The target is NCTC11468_03235, a UPF0102 family protein from Tatumella. Its site combines a helix face, rich in aromatic and basic side chains, with neighbouring strands and loops. The binder is a 63-residue minibinder that presents two helices to this surface.

Target sequence: MESVFSGTDRSGTTDRTLIGKGYEWRARHFLQQAGLQWVASNVRYPYGEIDLIMRDICGWVFVEVRFRKNDRFGGALASITRDKKRRLLRAAAAWLAARQQSFATDCCRFDIIAVTGNDVQWIQNAFDTEM

Starting binder: QEIFNLDDEKEFDILFRLFMILEDLEKNHENKPIAKRLKKKIMKIQEELDKRQQERFEREQRQ

Folding the sequences together gives this model.
Amino acid sequence: MESVFSGTDRSGTTDRTLIGKGYEWRARHFLQQAGLQWVASNVRYPYGEIDLIMRDICGWVFVEVRFRKNDRFGGALASITRDKKRRLLRAAAAWLAARQQSFATDCCRFDIIAVTGNDVQWIQNAFDTEM
Amino acid sequence: QEIFNLDDEKEFDILFRLFMILEDLEKNHENKPIAKRLKKKIMKIQEELDKRQQERFEREQRQ
Repeated sequence: MESVFSGTDRSGTTDRTLIGKGYEWRARHFLQQAGLQWVASNVRYPYGEIDLIMRDICGWVFVEVRFRKNDRFGGALASITRDKKRRLLRAAAAWLAARQQSFATDCCRFDIIAVTGNDVQWIQNAFDTEM
Repeated sequence: QEIFNLDDEKEFDILFRLFMILEDLEKNHENKPIAKRLKKKIMKIQEELDKRQQERFEREQRQ
């Protein structure tokens, strides 16, 4: 389970940070090839973090990147815990507020990119802002 | 779609190849000095790509 290092990390030079960065770049590249525009990466707050922020025609897309070297475990890599969802929602709200925006005033969605080996799974609108 | 151009795509391809090489280098502890230098180069390329894409995004938001 590598959820603690899902493409984000403390500011530093740890080797684990770089491995997660490789999978994050795959997710970002995949999304850009699909037509989304990259806005920011690794946005961190004490209460949450965002792996990728992208822009679609419809609005902001906040992305959680999950990865596993192989799918031997076969788990629900594309699912997200309630705590992780809450942290992502808090970080997204703060990011929007700094831009004088909110979930109520601007179109937003939350996507998950799950990378397992060579496979990329894109779950659009993986959850809403309730909670 | 002018936001993602051919130069960006080439740099993404280079980054993917470099990450693959780095991952292989780190399997052998004797490659630590080379791996450290490669990490630094990868980070510089990432920073330059990020800066270019961010400037492009901000410019288009003002237009």

The site's helical part runs from target Ile19 to Gln33. Target strands supply Gln37, Trp38, Val39 and Arg55, and loops supply Asp15, Leu18 and Lys69. Nothing here is measured experimentally: structures and binding effects alike are computational predictions. Each step mutates the parent sequence, meaning the best binder so far.

## Step 1: positions 39 and 57

The mutations are lysine 39 to arginine and phenylalanine 57 to alanine. Lys39 forms a salt bridge with target Asp15, and Phe57 rests against target Gln37, Val39, Arg55 and Trp60. Introduced into the parent sequence, the pair produces a predicted loss in binding and is dropped. No reliable pose emerges, though removing the ring that covers the strands is a plausible cause.

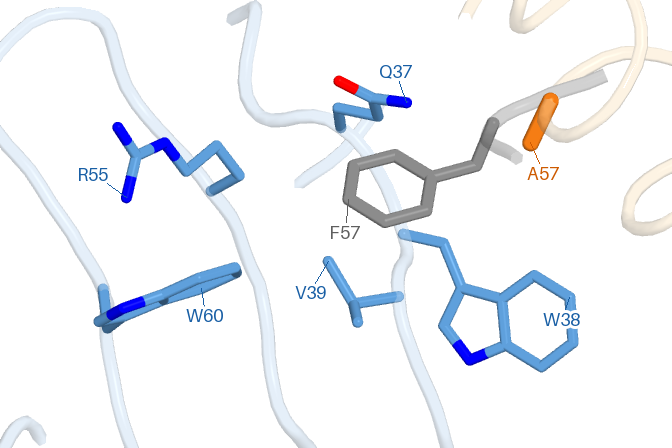
Phenylalanine 57 to alanine, old side chain gray and new orange, with target Gln37, Trp38, Val39, Arg55 and Trp60 in blue. The close-ups each come from a single predicted structure, whose polar contacts are dashed; the text goes by what most predictions agree on, which may be fewer bonds.

## Step 2: positions 15 and 39

Leucine 15 to isoleucine alters a contact with target Trp25, and lysine 39 to glutamine replaces the partner of target Asp15. Computationally, this binder binds comparably to the parent sequence, which stays. Ile15 still meets Trp25, while Gln39 and binder Glu26 touch target Leu18. Glu26 also stops crowding the like-charged Asp15, which may offset the lost salt bridge.

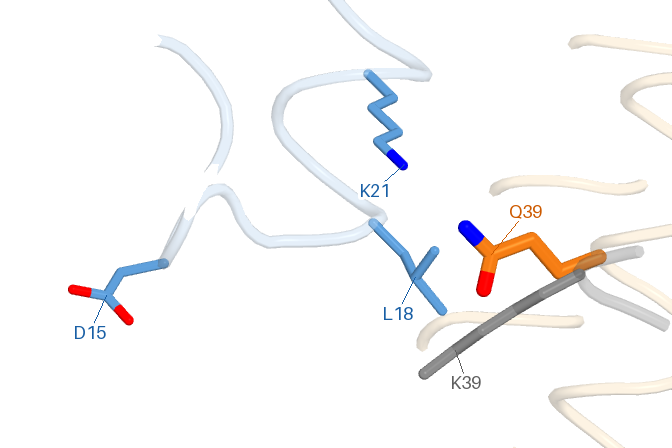
Lysine 39 to glutamine, with target Asp15, Leu18 and Lys21.

## Step 3: positions 46 and 53

Glutamine 46 to phenylalanine accompanies glutamine 53 to glutamate. Gln46 lies against target Trp25; Gln53 hydrogen-bonds to target Arg28 and Gln32 and touches Trp38. With both on the binder: predicted binding down versus the parent sequence. The complex cannot be modelled with confidence. The ring may be too bulky, or the interface may need the hydrogen-bond donor that glutamate lacks.

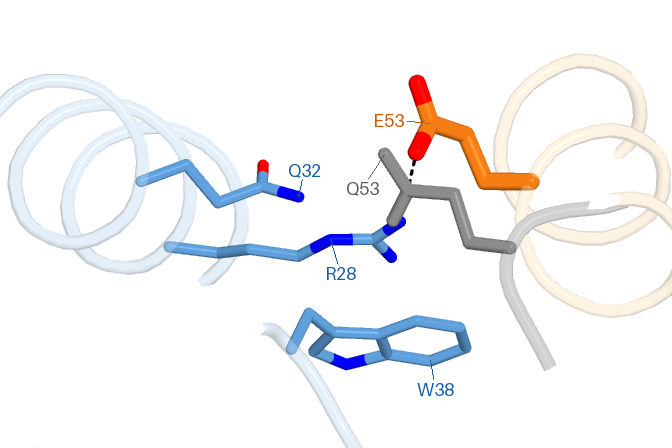
Glutamine 53 to glutamate, with target Arg28, Gln32 and Trp38.

## Step 4: positions 16 and 19

The mutations are phenylalanine 16 to tryptophan and phenylalanine 19 to histidine. Phe16 touches target Trp25, Arg26 and His29; Phe19 covers target Leu18, Lys21, Gly22 and Trp25. The pair is worth a look, because swapping both rings hardly moves predicted binding, though neither is kept. Trp16 meets target Tyr23 and Arg26, while His19 touches Gly22 and hydrogen-bonds to the Leu18 backbone. The new contacts apparently balance those lost.

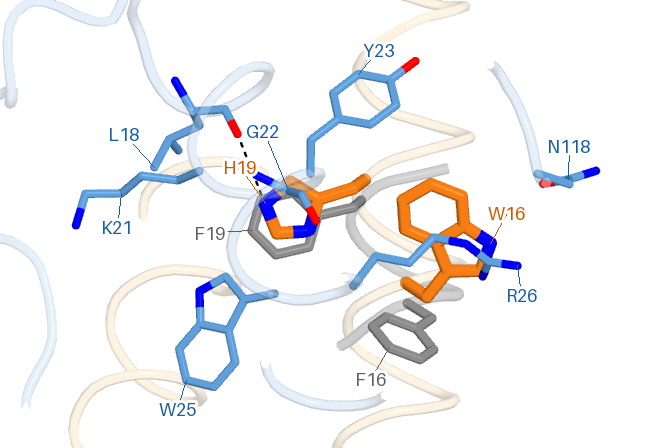
Phenylalanine 19 to histidine and phenylalanine 16 to tryptophan, with target Leu18, Gly22, Tyr23, Trp25 and Arg26.

## Step 5: positions 19 and 49

Phenylalanine 19 to asparagine and leucine 49 to valine both shrink side chains lying on target Trp25. Honestly, the modelled mutant looks like a wash, and the parent sequence stays. Asn19 only grazes Trp25, and Val49 just brushes it and target Arg28. Binder Glu26 no longer sits near target Asp15, so reduced repulsion may compensate for thinner packing.

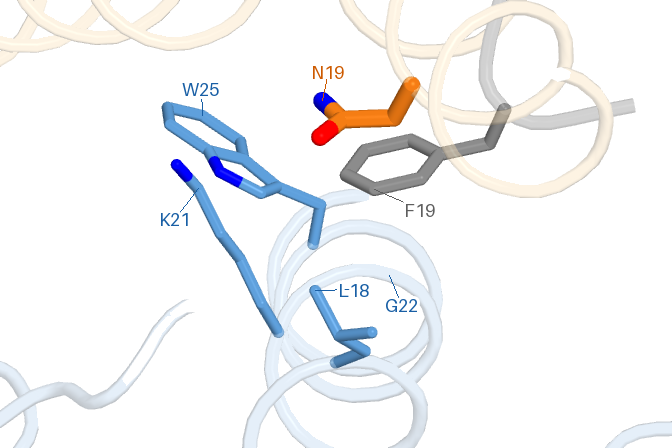
Phenylalanine 19 to asparagine, with target Leu18, Lys21, Gly22 and Trp25.

## Step 6: positions 5 and 19

Asparagine 5 to arginine changes a loop residue without lasting target contact; phenylalanine 19 to methionine replaces the ring over target Gly22 and its neighbours. Predicted binding improves, and this becomes the parent sequence. Arg5 finds no steady partner and Met19 touches only target Trp25. The repulsion between binder Glu26 and target Asp15 disappears, but it did so earlier without a gain, so the contacts leave this result unexplained.

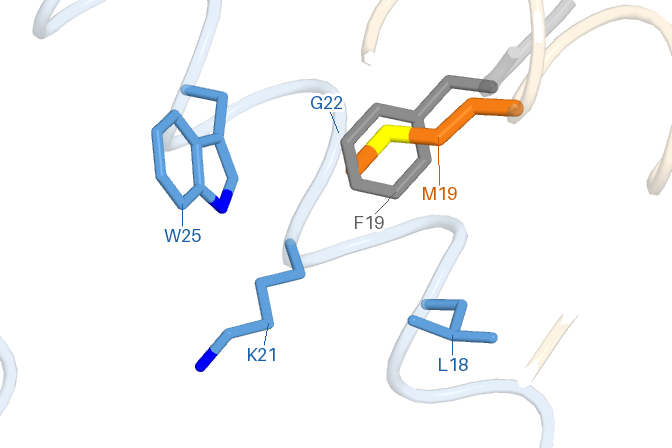
Phenylalanine 19 to methionine, with target Leu18, Lys21, Gly22 and Trp25.

## Step 7: positions 15 and 19

Leucine 15 to valine and methionine 19 to tyrosine both change residues touching target Trp25. Introduced into the parent sequence, they produce a predicted gain in binding and are carried forward. Val15 keeps Trp25, while Tyr19 spreads over target Leu18, Lys21 and Gly22. Binder Phe12 gains a backbone hydrogen bond with Trp25 and contact with target Gln32. A flat ring may suit the opening above glycine, although the two mutations' effects cannot be separated.

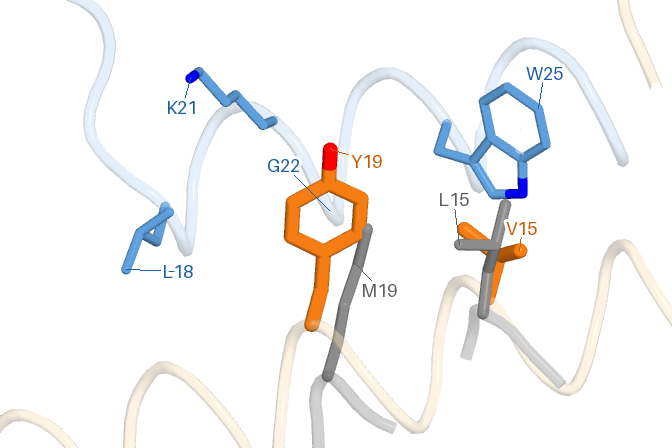
Methionine 19 to tyrosine and leucine 15 to valine, with target Leu18, Lys21, Gly22 and Trp25.

## Step 8: positions 23 and 50

The mutations are glutamate 23 to arginine and aspartate 50 to glutamine. Glu23 touches target Ile19 and forms a salt bridge with Lys69; Asp50 bridges to target Arg28 and rests against Trp38. Computationally, this binder compares very unfavorably with the parent sequence. It has no dependable pose, but removing the acidic partners of both basic target residues is the likely cost.

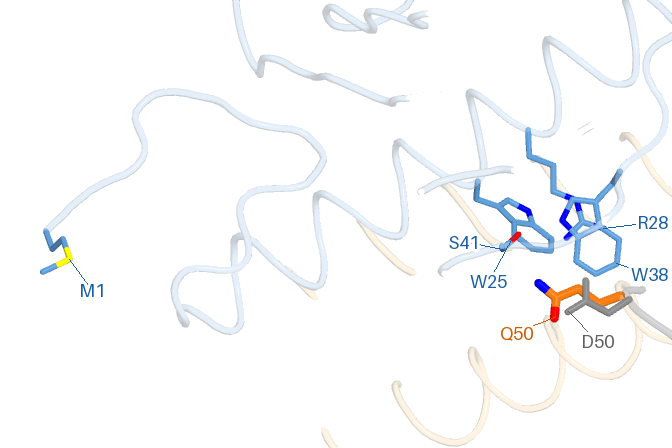
Aspartate 50 to glutamine, with target Trp25, Arg28 and Trp38.

## Step 9: positions 15 and 50

Valine 15 to leucine restores the original residue beside target Trp25, and aspartate 50 to glycine removes the side chain paired with target Arg28. With these on the binder: predicted binding sharply down. The pose is uncertain. Since earlier parent sequences accommodate Leu15, suspicion falls on Gly50, which cannot form the salt bridge and may loosen the helix.

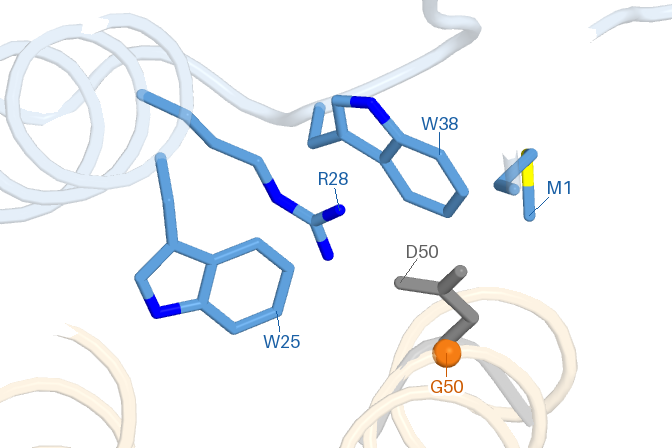
Aspartate 50 to glycine, overlaid on the earlier design's pose, with target Trp25, Arg28 and Trp38.

## Step 10: positions 9 and 54

Glutamate 9 to leucine comes with glutamine 54 to glutamate. Glu9 hydrogen-bonds to target His29 and Gln33, whereas Gln54 only skims target Trp38 and Val39. This pair deserves a look, because it severely impairs predicted binding. No trustworthy pose results. Leucine's side chain cannot make those hydrogen bonds, which probably matters, though the new charge at 54 could contribute.

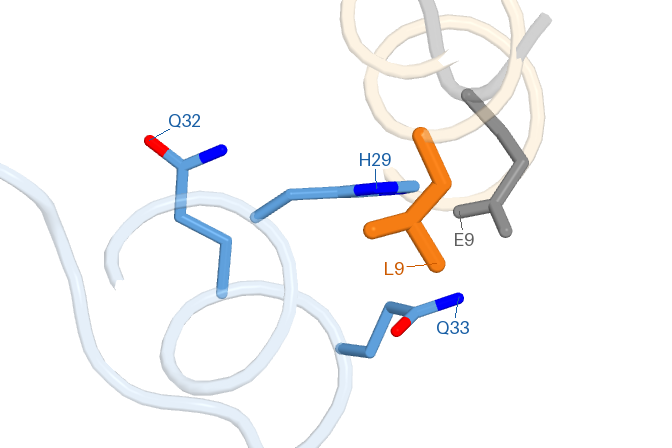
Glutamate 9 to leucine, overlaid on the earlier design's pose, with target His29, Gln32 and Gln33.

## Step 11: positions 8 and 49

The mutations are aspartate 8 to glutamate and leucine 49 to valine. Asp8 has no persistent target contact, and Leu49 lies against target Trp25. Honestly, the modelled mutant looks like a large improvement, and it becomes the parent sequence. Glu8 remains unengaged and Val49 still meets Trp25, so the contacts offer little explanation. Glutamate may favor the helix, or valine may fit better here than alongside Asn19 in step 5.

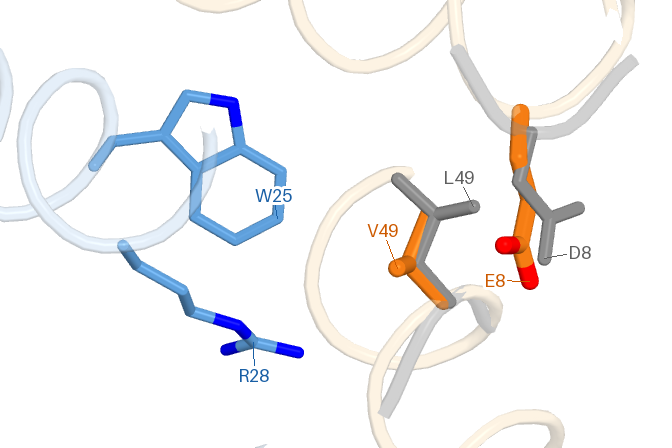
Leucine 49 to valine and aspartate 8 to glutamate, with target Trp25 and Arg28.

## Step 12: positions 9 and 50

Glutamate 9 to asparagine shortens the partner of target His29 and Gln33; aspartate 50 to glutamate lengthens the partner of target Arg28 and Trp38. Predicted binding deteriorates greatly. Glu50 retains the salt bridge and packing, but Asn9 loses the hydrogen bonds and scarcely reaches His29. That loss is a likely cause, without excluding a cost from the longer acid.

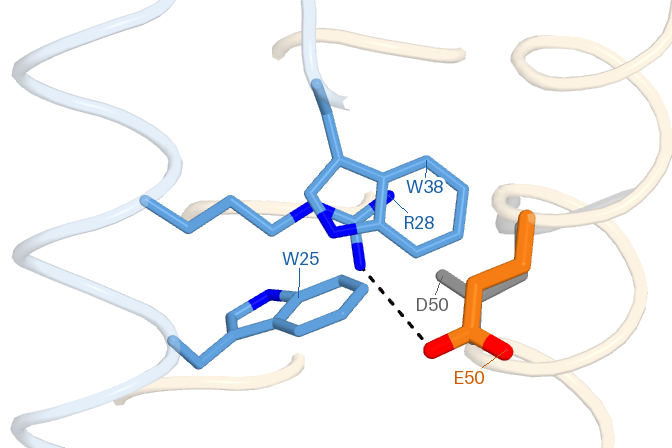
Aspartate 50 to glutamate, with target Trp25, Arg28 and Trp38.

## Step 13: positions 12 and 50

Phenylalanine 12 to serine joins aspartate 50 to glutamate. Phe12 nestles among target Trp25, Arg28, His29 and Gln32, and Asp50 pairs with that same arginine. Introduced into the parent sequence, the mutations produce a large predicted loss in binding. Ser12 touches Trp25 and His29 and hydrogen-bonds to Gln32, which probably cannot replace a buried ring. Glu50 keeps its salt bridge, while binder Glu23 loses its bridge to target Lys69.

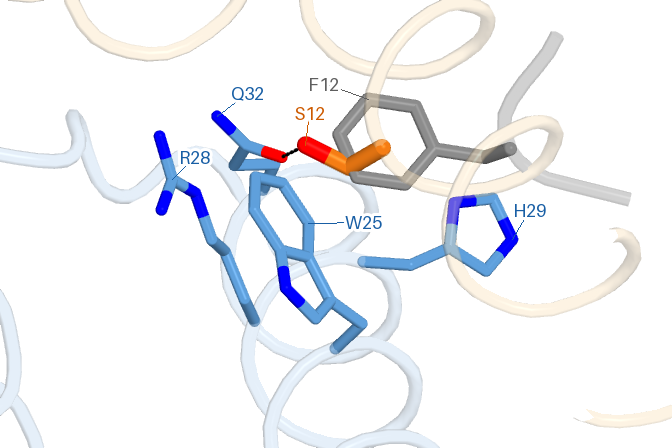
Phenylalanine 12 to serine, with target Trp25, Arg28, His29 and Gln32.

## Step 14: positions 27 and 53

The mutations are lysine 27 to arginine and glutamine 53 to isoleucine. Lys27 has no steady partner; Gln53 hydrogen-bonds to target Arg28 and Gln32. Computationally, this binder binds far less favorably than the parent sequence. The pose shifts, Ile53 loses regular contact, and Arg27 approaches the like-charged target Lys69. Lost hydrogen bonds and repulsion may both contribute.

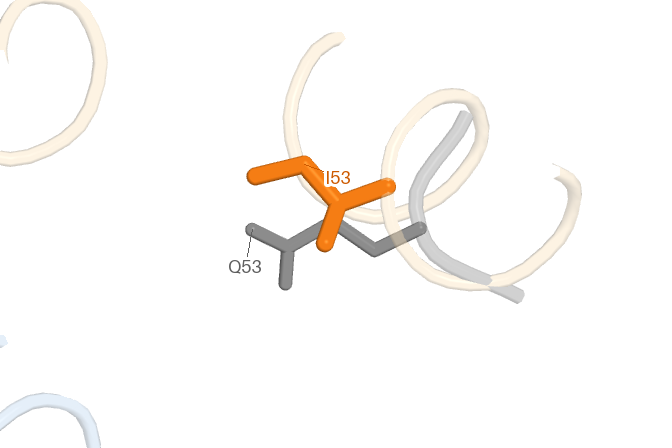
Glutamine 53 to isoleucine, with the old binder overlaid on the new pose and no target residue near enough to draw.

## Step 15: positions 23 and 26

Glutamate 23 to alanine accompanies glutamate 26 to valine. Glu23 contacts target Ile19 and Lys69; Glu26 touches target Leu18 near the like-charged Asp15. With both on the binder: predicted binding about flat, so the parent sequence stays. Ala23 meets Asp15, Leu18 and Ile19, and Val26 keeps Leu18. Added packing and relieved repulsion may balance the missing Lys69 salt bridge.

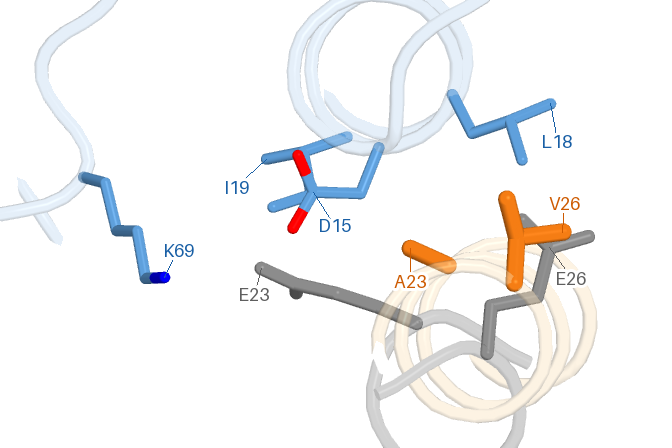
Glutamate 23 to alanine and glutamate 26 to valine, with target Asp15, Leu18, Ile19 and Lys69.

## Step 16: positions 12 and 23

Phenylalanine 12 to serine replaces the ring between target Trp25 and His29; glutamate 23 to alanine replaces the partner of target Lys69. The combination is worth a look, because it impairs predicted binding. In a shifted pose, Ser12 touches only His29, binder Glu9 loses its hydrogen bond there, and Ala23 meets target Leu18 and Ile19. Since step 15 tolerates Ala23, the missing ring is the likelier cause.

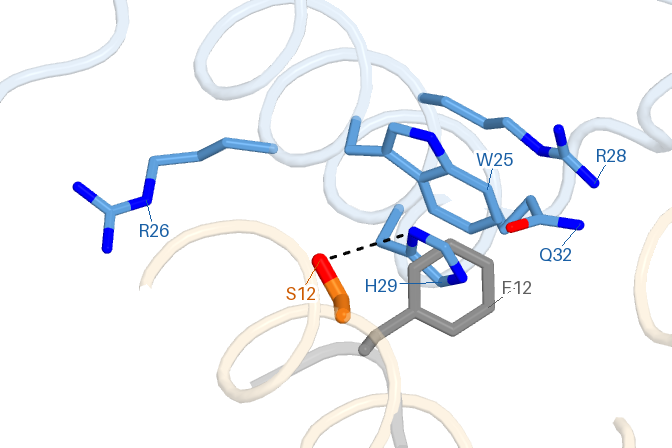
Phenylalanine 12 to serine, with target Trp25, Arg26, Arg28, His29 and Gln32.

## Step 17: positions 27 and 50

Lysine 27 to arginine changes an unengaged residue, and aspartate 50 to glutamate extends the acid beside target Arg28 and Trp38. Predicted binding deteriorates sharply. Glu50 preserves those contacts, Arg27 sits near target Lys69, and binder Glu9 loses packing against target His29. Charge repulsion, altered spacing from the longer acid, or both could be responsible.

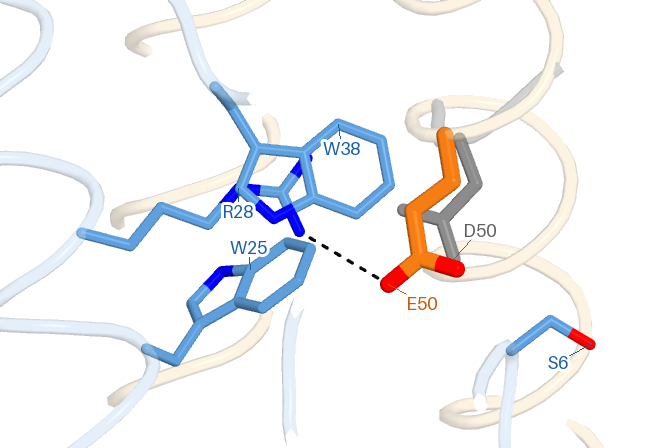
Aspartate 50 to glutamate, with the old binder overlaid on the new pose, beside target Trp25, Arg28 and Trp38.

## The resulting binder

The best design comes from step 11, with a confidently modelled interface and far better predicted binding than the start. It carries asparagine 5 to arginine, aspartate 8 to glutamate, leucine 15 to valine, phenylalanine 19 to tyrosine and leucine 49 to valine.

Final binder: QEIFRLDEEKEFDIVFRLYMILEDLEKNHENKPIAKRLKKKIMKIQEEVDKRQQERFEREQRQ

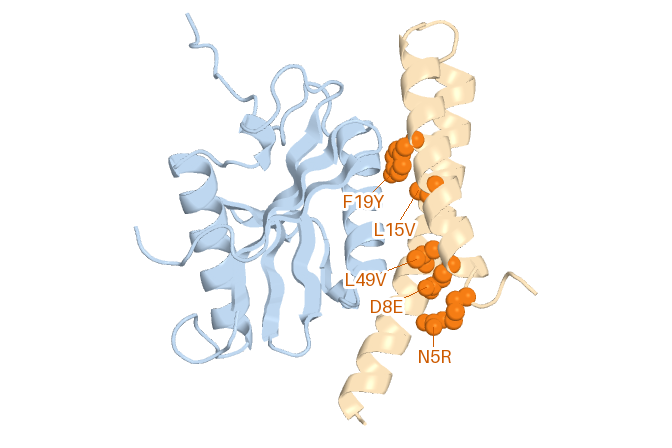
The final complex, target pale blue and binder pale orange, with side chains that differ from the start as orange spheres.

The predictions favor a binder that surrounds target Trp25 with packing and adds polar anchors nearby, although paired mutations make each position's role an inference. On the first helix, they favor a ring at 12 and a glutamate at 9 that reaches target His29 and Gln33. On the second, they favor aspartate at 50 for target Arg28, glutamine at 53 for target Arg28 and Gln32, and probably a ring at 57 over the strands. Compact valines at 15 and 49 fit beside Trp25, and position 19 accepts varied side chains, with tyrosine in the best design.

Binder positions 23 and 26 can trade their acids together for small nonpolar residues, but the predictions argue against arginine at 23 or 27, near target Lys69. They also argue against stripping the rings at 12 or 57 and removing the hydrogen-bonding groups at 9 or 53. Every variant that replaces binder Asp50 is predicted to bind far worse, even when glutamate preserves the salt bridge.